User: How can a helical minibinder grip a site where greasy and aromatic side chains lie among positive charges and backbone groups that need hydrogen-bond partners? The target is a UpxY family transcription antiterminator from Flavobacteriaceae.

Target: MEGESKWYAIYTHSRAEKKVFERLKVAGYEAFLPLITTIKQWSDRKKKVEVPLINSFVFVNTNNDKLNKTLSIPGVVTVLKYLGKPAVVRNEEIENLKILVNSNEDFQKIESINLEKGEDIVVTKGPFMGLFAKYIQCSGKHKVIVEVEAIKSFFEVTIPLSHISKINS

Starting binder: GEENLSKEEIQEIIYELFFDLKRRFQSIPNVDEDDRDEFAKIKVELQDATSEEEVKKAYERGERFFEKVKKKQ

Expert: It has to cover the nonpolar surface while satisfying the polar groups nearby, here with two helices. All structures and binding effects in this discussion are computed rather than measured. Each round makes an edit to the best binder so far, called the template.

User: Binder E12, in helix 1, grazes target Y82 and L83. Is predicted binding stronger or weaker with E12D?

Expert: Weaker, so E12 stays. The variant has no reliable modelled placement, and such light original contacts do not explain the loss.

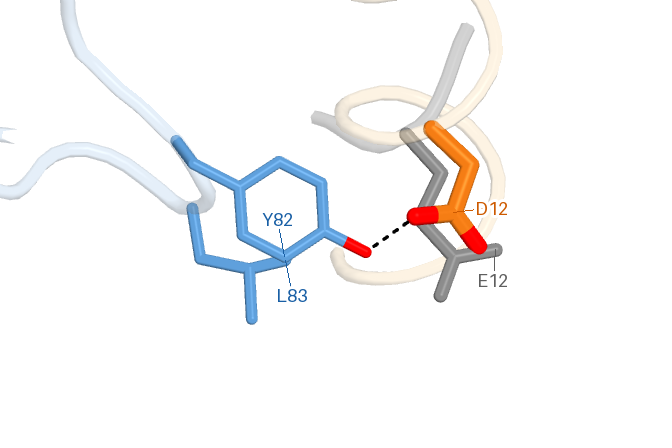
E12D beside target Y82 and L83, with the old side chain gray, the new one orange and target residues blue. In every panel, a dashed line is a polar contact in that particular model; the discussion ignores those that don't recur across predictions.

User: Y15, in helix 1, rests against target Y82 and K152 and hydrogen-bonds to the backbone of E149 and A150. True or false: Y15D is predicted to favor binding.

Expert: False; it is predicted to disfavor binding heavily, and the complex becomes uncertain. Aspartate probably cannot supply the ring's packing or reach that backbone.

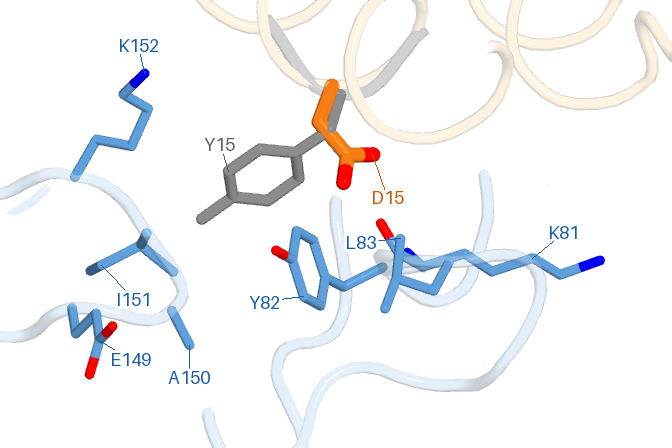
Y15D, overlaid on the earlier design's pose, near target Y82, E149, A150 and K152.

User: E8, in helix 1, just brushes target L83. Tell me what E8N does to predicted affinity.

Expert: It leaves it about unchanged, and the template stands. Asparagine also brushes L83, while binder E12 gains a hydrogen bond to target Y82 without evident benefit.

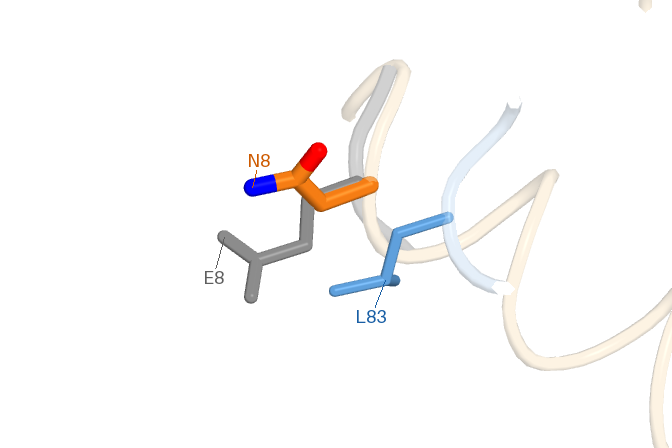
E8N beside target L83.

User: K22, in helix 1, lies against target Y11 and F57 and hydrogen-bonds to the N55 backbone. Does K22I bring stronger predicted binding?

Expert: No, modelled binding weakens, and the edit is dropped. No dependable structure emerges, but a branched aliphatic side chain may fit poorly beside these rings.

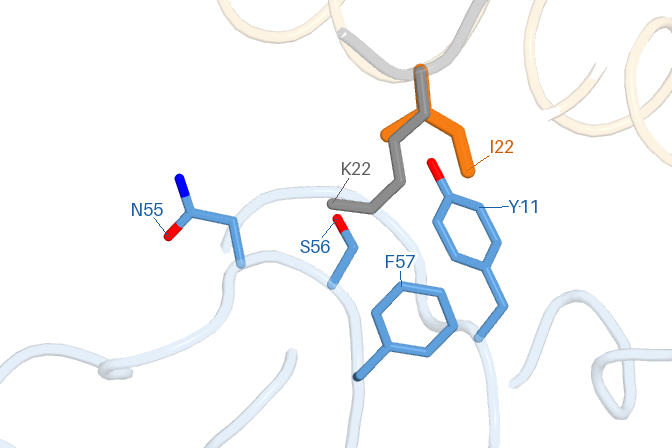
K22I near target Y11, N55 and F57.

User: A40, in helix 2, sits against target V77. Judge A40W: does predicted binding drop?

Expert: Yes, sharply, so the template is unchanged. The binder's placement is uncertain; tryptophan is probably too bulky for so close an approach.

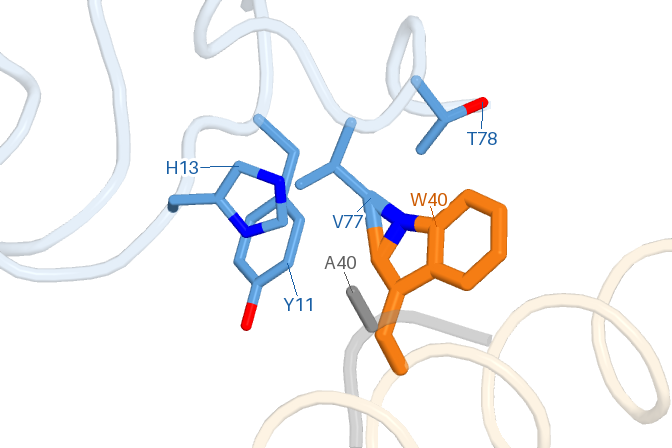
A40W near target Y11, H13, V77 and T78.

User: Return to K22, with its contacts to target Y11, F57 and N55. Pick the word for predicted binding with K22H: stronger or weaker?

Expert: Stronger, by a wide margin, and K22H enters the template. Histidine lies against F57 and gives up the N55 backbone bond. Since isoleucine fares poorly, removing charge seems insufficient; a flat, polar ring may suit this aromatic patch.

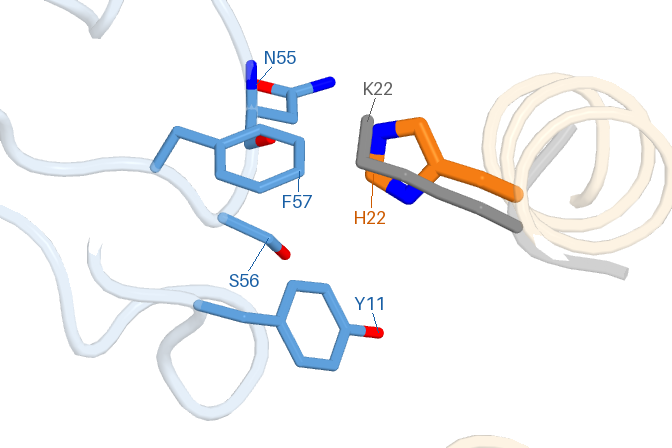
K22H near target Y11, N55 and F57.

User: R36, in helix 2, contacts target S14 and lies near the like-charged R15. True or false: R36N would favor binding in the prediction.

Expert: True, and it is carried forward. Asparagine keeps the S14 contact and hydrogen-bonds to its backbone. The backbone of binder V31 now bonds to target R15, and binder H22 meets target Y11. Relief of repulsion and a better polar fit probably both contribute.

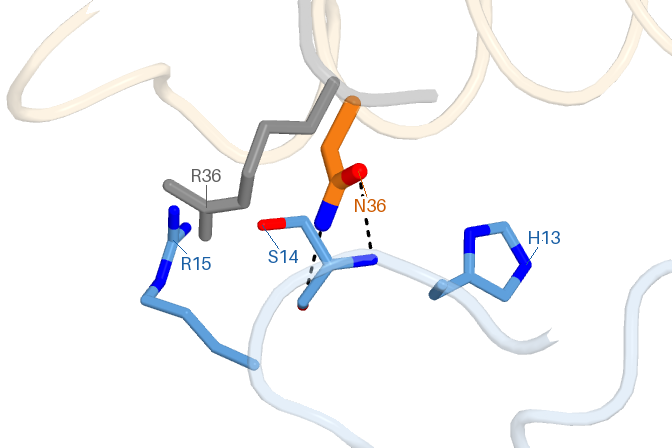
R36N beside target H13, S14 and R15.

User: A40 still rests on target V77. What does A40G do to predicted affinity?

Expert: It raises it, so A40G joins the template. Glycine only skims target H13 and V77, while binder F18 gains contact with target T78. Losing the methyl may let the helices settle closer, consistent with tryptophan's poor showing.

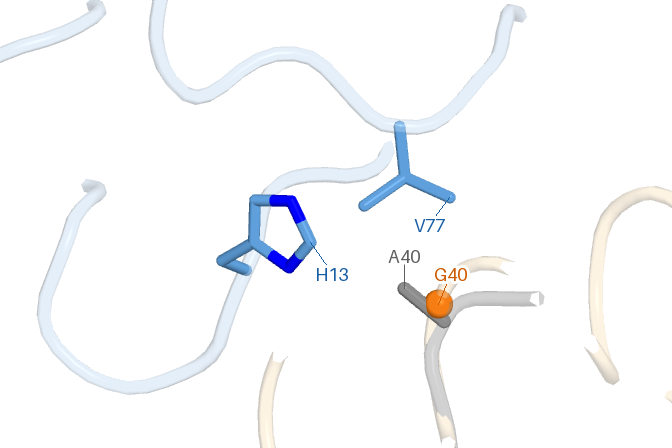
A40G beside target H13 and V77.

User: Y15 retains its packing with target Y82 and K152 and its bonds to the E149 and A150 backbone. Does Y15K strengthen predicted binding?

Expert: No, it weakens it greatly, and Y15 stays. Lysine bonds to the E149 backbone and touches A150 and K152, but loses the Y82 packing and the A150 bond. Among other shifts, binder Q11 trades its backbone partner from target G84 to L83. A flexible chain seems a poor substitute for the ring.

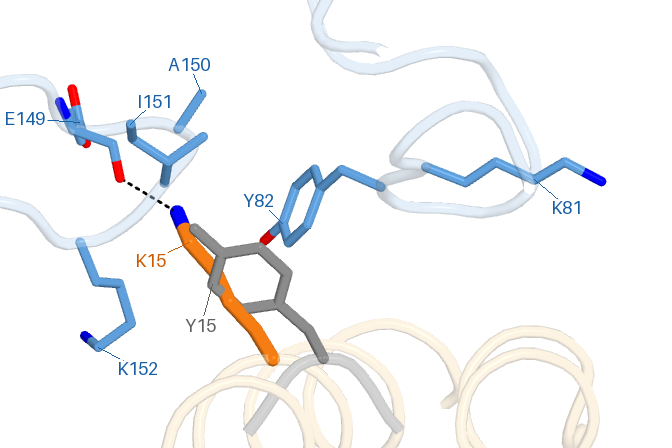
Y15K near target Y82, E149, A150 and K152.

User: K7, in helix 1, makes no lasting contact with the target. Judge K7P: does predicted binding fall?

Expert: No, it holds steady, and K7 remains. Proline also stays clear of the target, and is perhaps tolerated because it sits near the start of the helix.

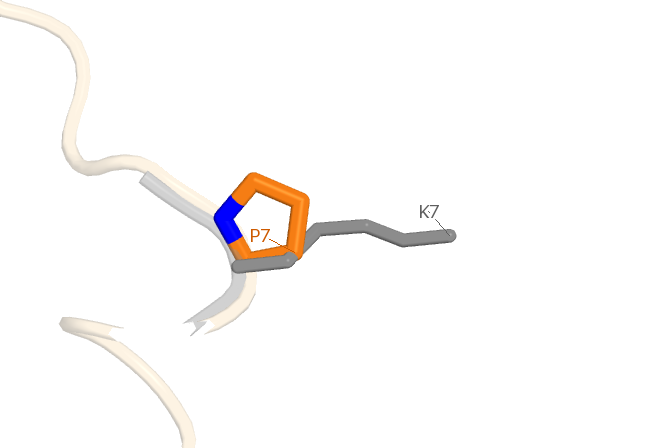
K7P, with no target residue close enough to be drawn.

User: D37, in helix 2, lightly touches target H13. Is D37Q expected to bind more strongly or more weakly?

Expert: Neither; about equally, so it is not adopted. Glutamine lies against H13 and hydrogen-bonds to it, but binder K43 loses its bond to target Y11. The changes may cancel.

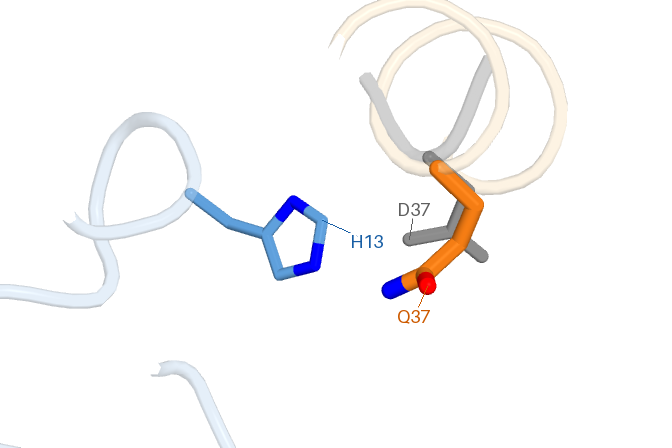
D37Q beside target H13.

User: Back to E8, at the edge of target L83. True or false: E8Q would favor modelled binding.

Expert: False; predicted binding is essentially unaffected, and E8 stays. Glutamine makes the same faint contact. Together with E8N, this suggests that the charge here matters little.

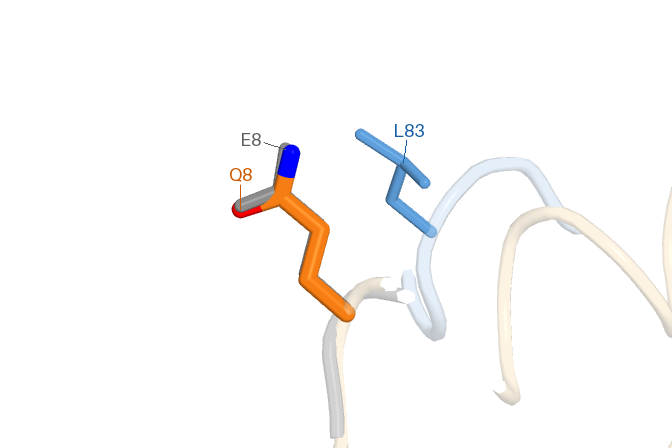
E8Q beside target L83.

User: In the template, N36 contacts target S14 and bonds to its backbone, while its own backbone bonds to target H13. Tell me what N36Q does to predicted affinity.

Expert: It lowers it, so N36 is kept. Glutamine preserves both S14 interactions, but the H13 bond disappears. The extra methylene may hold the binder's backbone away from this loop.

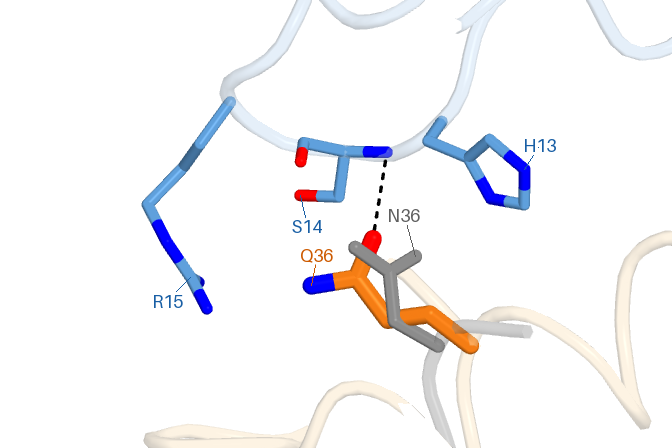
N36Q beside target H13, S14 and R15.

User: Q47, in helix 2, hydrogen-bonds to target T78 and the V79 and K81 backbone, and lies against L80 and K81. Does Q47N give stronger predicted binding?

Expert: No, far weaker, and Q47 stays. Asparagine keeps the T78 and V79 bonds and still touches K81, but loses the K81 backbone bond and the L80 packing. It is apparently too short to span this stretch.

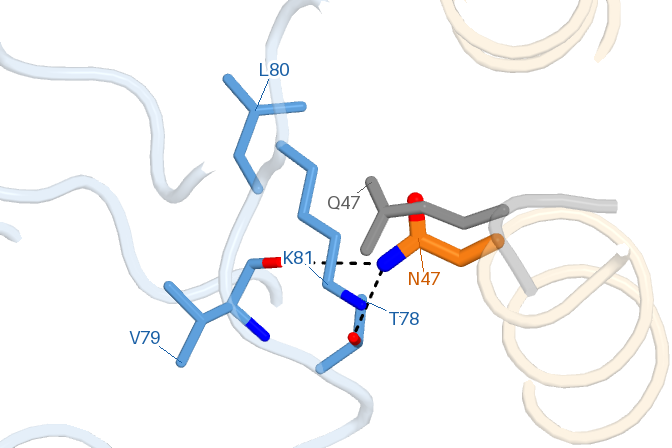
Q47N beside target T78, V79, L80 and K81.

User: V44, in helix 2, presses against target V77. Judge V44A: does computed binding drop?

Expert: Yes, steeply, so valine remains. Alanine hardly reaches V77, and binder F18 loses contact with target T78. Valine's bulk probably fills a hydrophobic gap here.

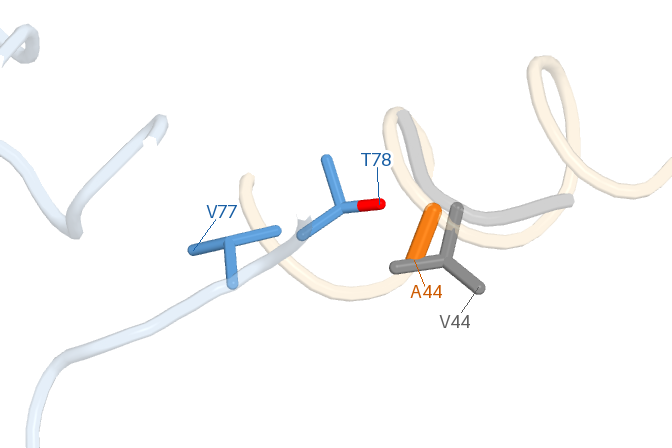
V44A beside target V77 and T78.

User: D48, in helix 2, has only a glancing contact with target K81. Choose for D48M: stronger or weaker predicted binding?

Expert: Weaker, and D48 is retained. Methionine finds no stable partner, and binder Q47 loses its packing with target L80. A negative charge near K81 may help even without close contact.

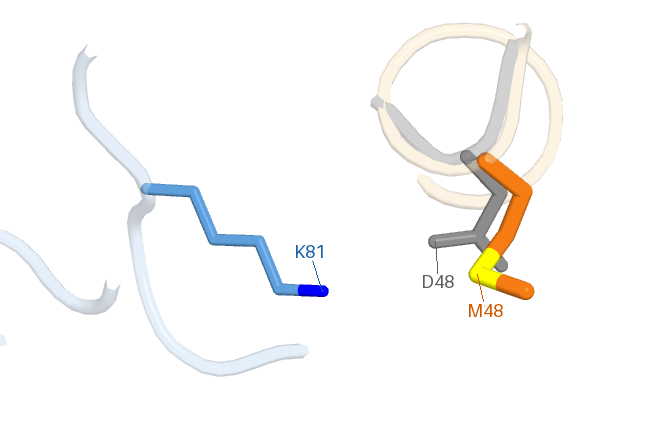
D48M beside target K81.

User: Consider Y15 again, set against target Y82 and K152 and bonded to the E149 and A150 backbone. True or false: Y15Q is expected to favor binding.

Expert: False; predicted binding is much weaker. Glutamine touches Y82 and K152 but makes neither backbone bond. Binder E16 loses its salt bridge to target K152, and binder Q11 and F18 lose some packing, although binder D48 gains a salt bridge to target K81. Taken together, the replacements suggest that this position needs tyrosine's combination of ring and hydroxyl.

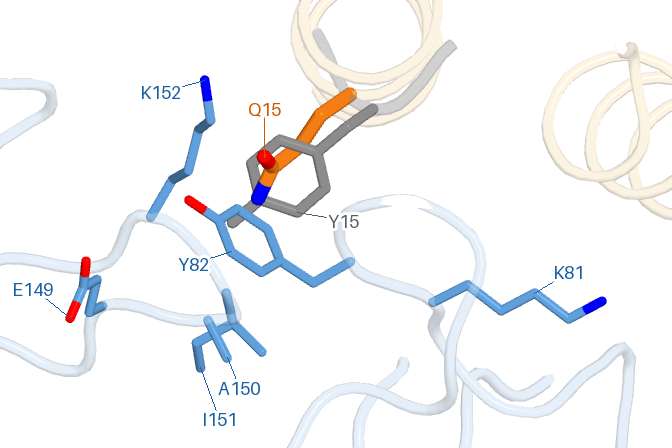
Y15Q near target Y82, E149, A150 and K152.

User: Which design comes out best overall?

Expert: The one carrying K22H/R36N/A40G, predicted to bind far better than the start, with a confidently modelled interface.

Final binder: GEENLSKEEIQEIIYELFFDLHRRFQSIPNVDEDDNDEFGKIKVELQDATSEEEVKKAYERGERFFEKVKKKQ

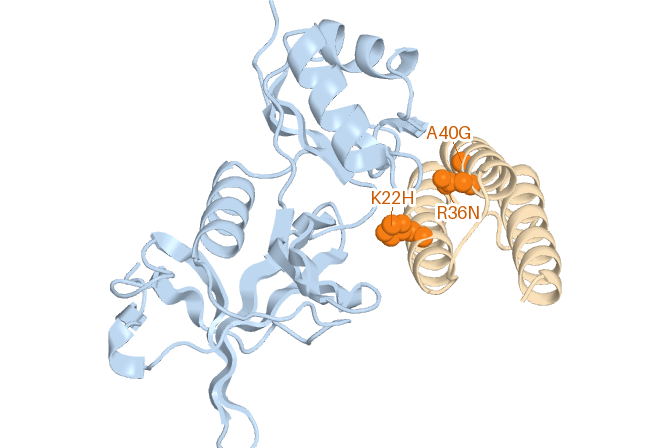
The final complex, with the target pale blue, the binder pale orange and the K22H/R36N/A40G positions as orange spheres.

User: What does this target want from a binder?

Expert: On helix 1, the predictions favor tyrosine at 15, reaching the target's E149 and A150 backbone, and histidine at 22, which in the final model lies against target Y11 and F57 and hydrogen-bonds to Y11. Binder F18 and F19 cover the nonpolar surface around target L80, while binder Q11, E16 and Q26 pair with target G84, K152 and N55 respectively, though no edit tests these positions.

On helix 2, they favor a short neutral amide at 36, glycine at 40, valine's hydrophobic bulk at 44 and glutamine's reach at 47. Binder positions 7, 8 and 37 tolerate the edits tried. The predictions argue against replacing Y15, putting isoleucine at 22, placing arginine near target R15, crowding position 40, shortening E12, V44 or Q47, and exchanging D48 for methionine.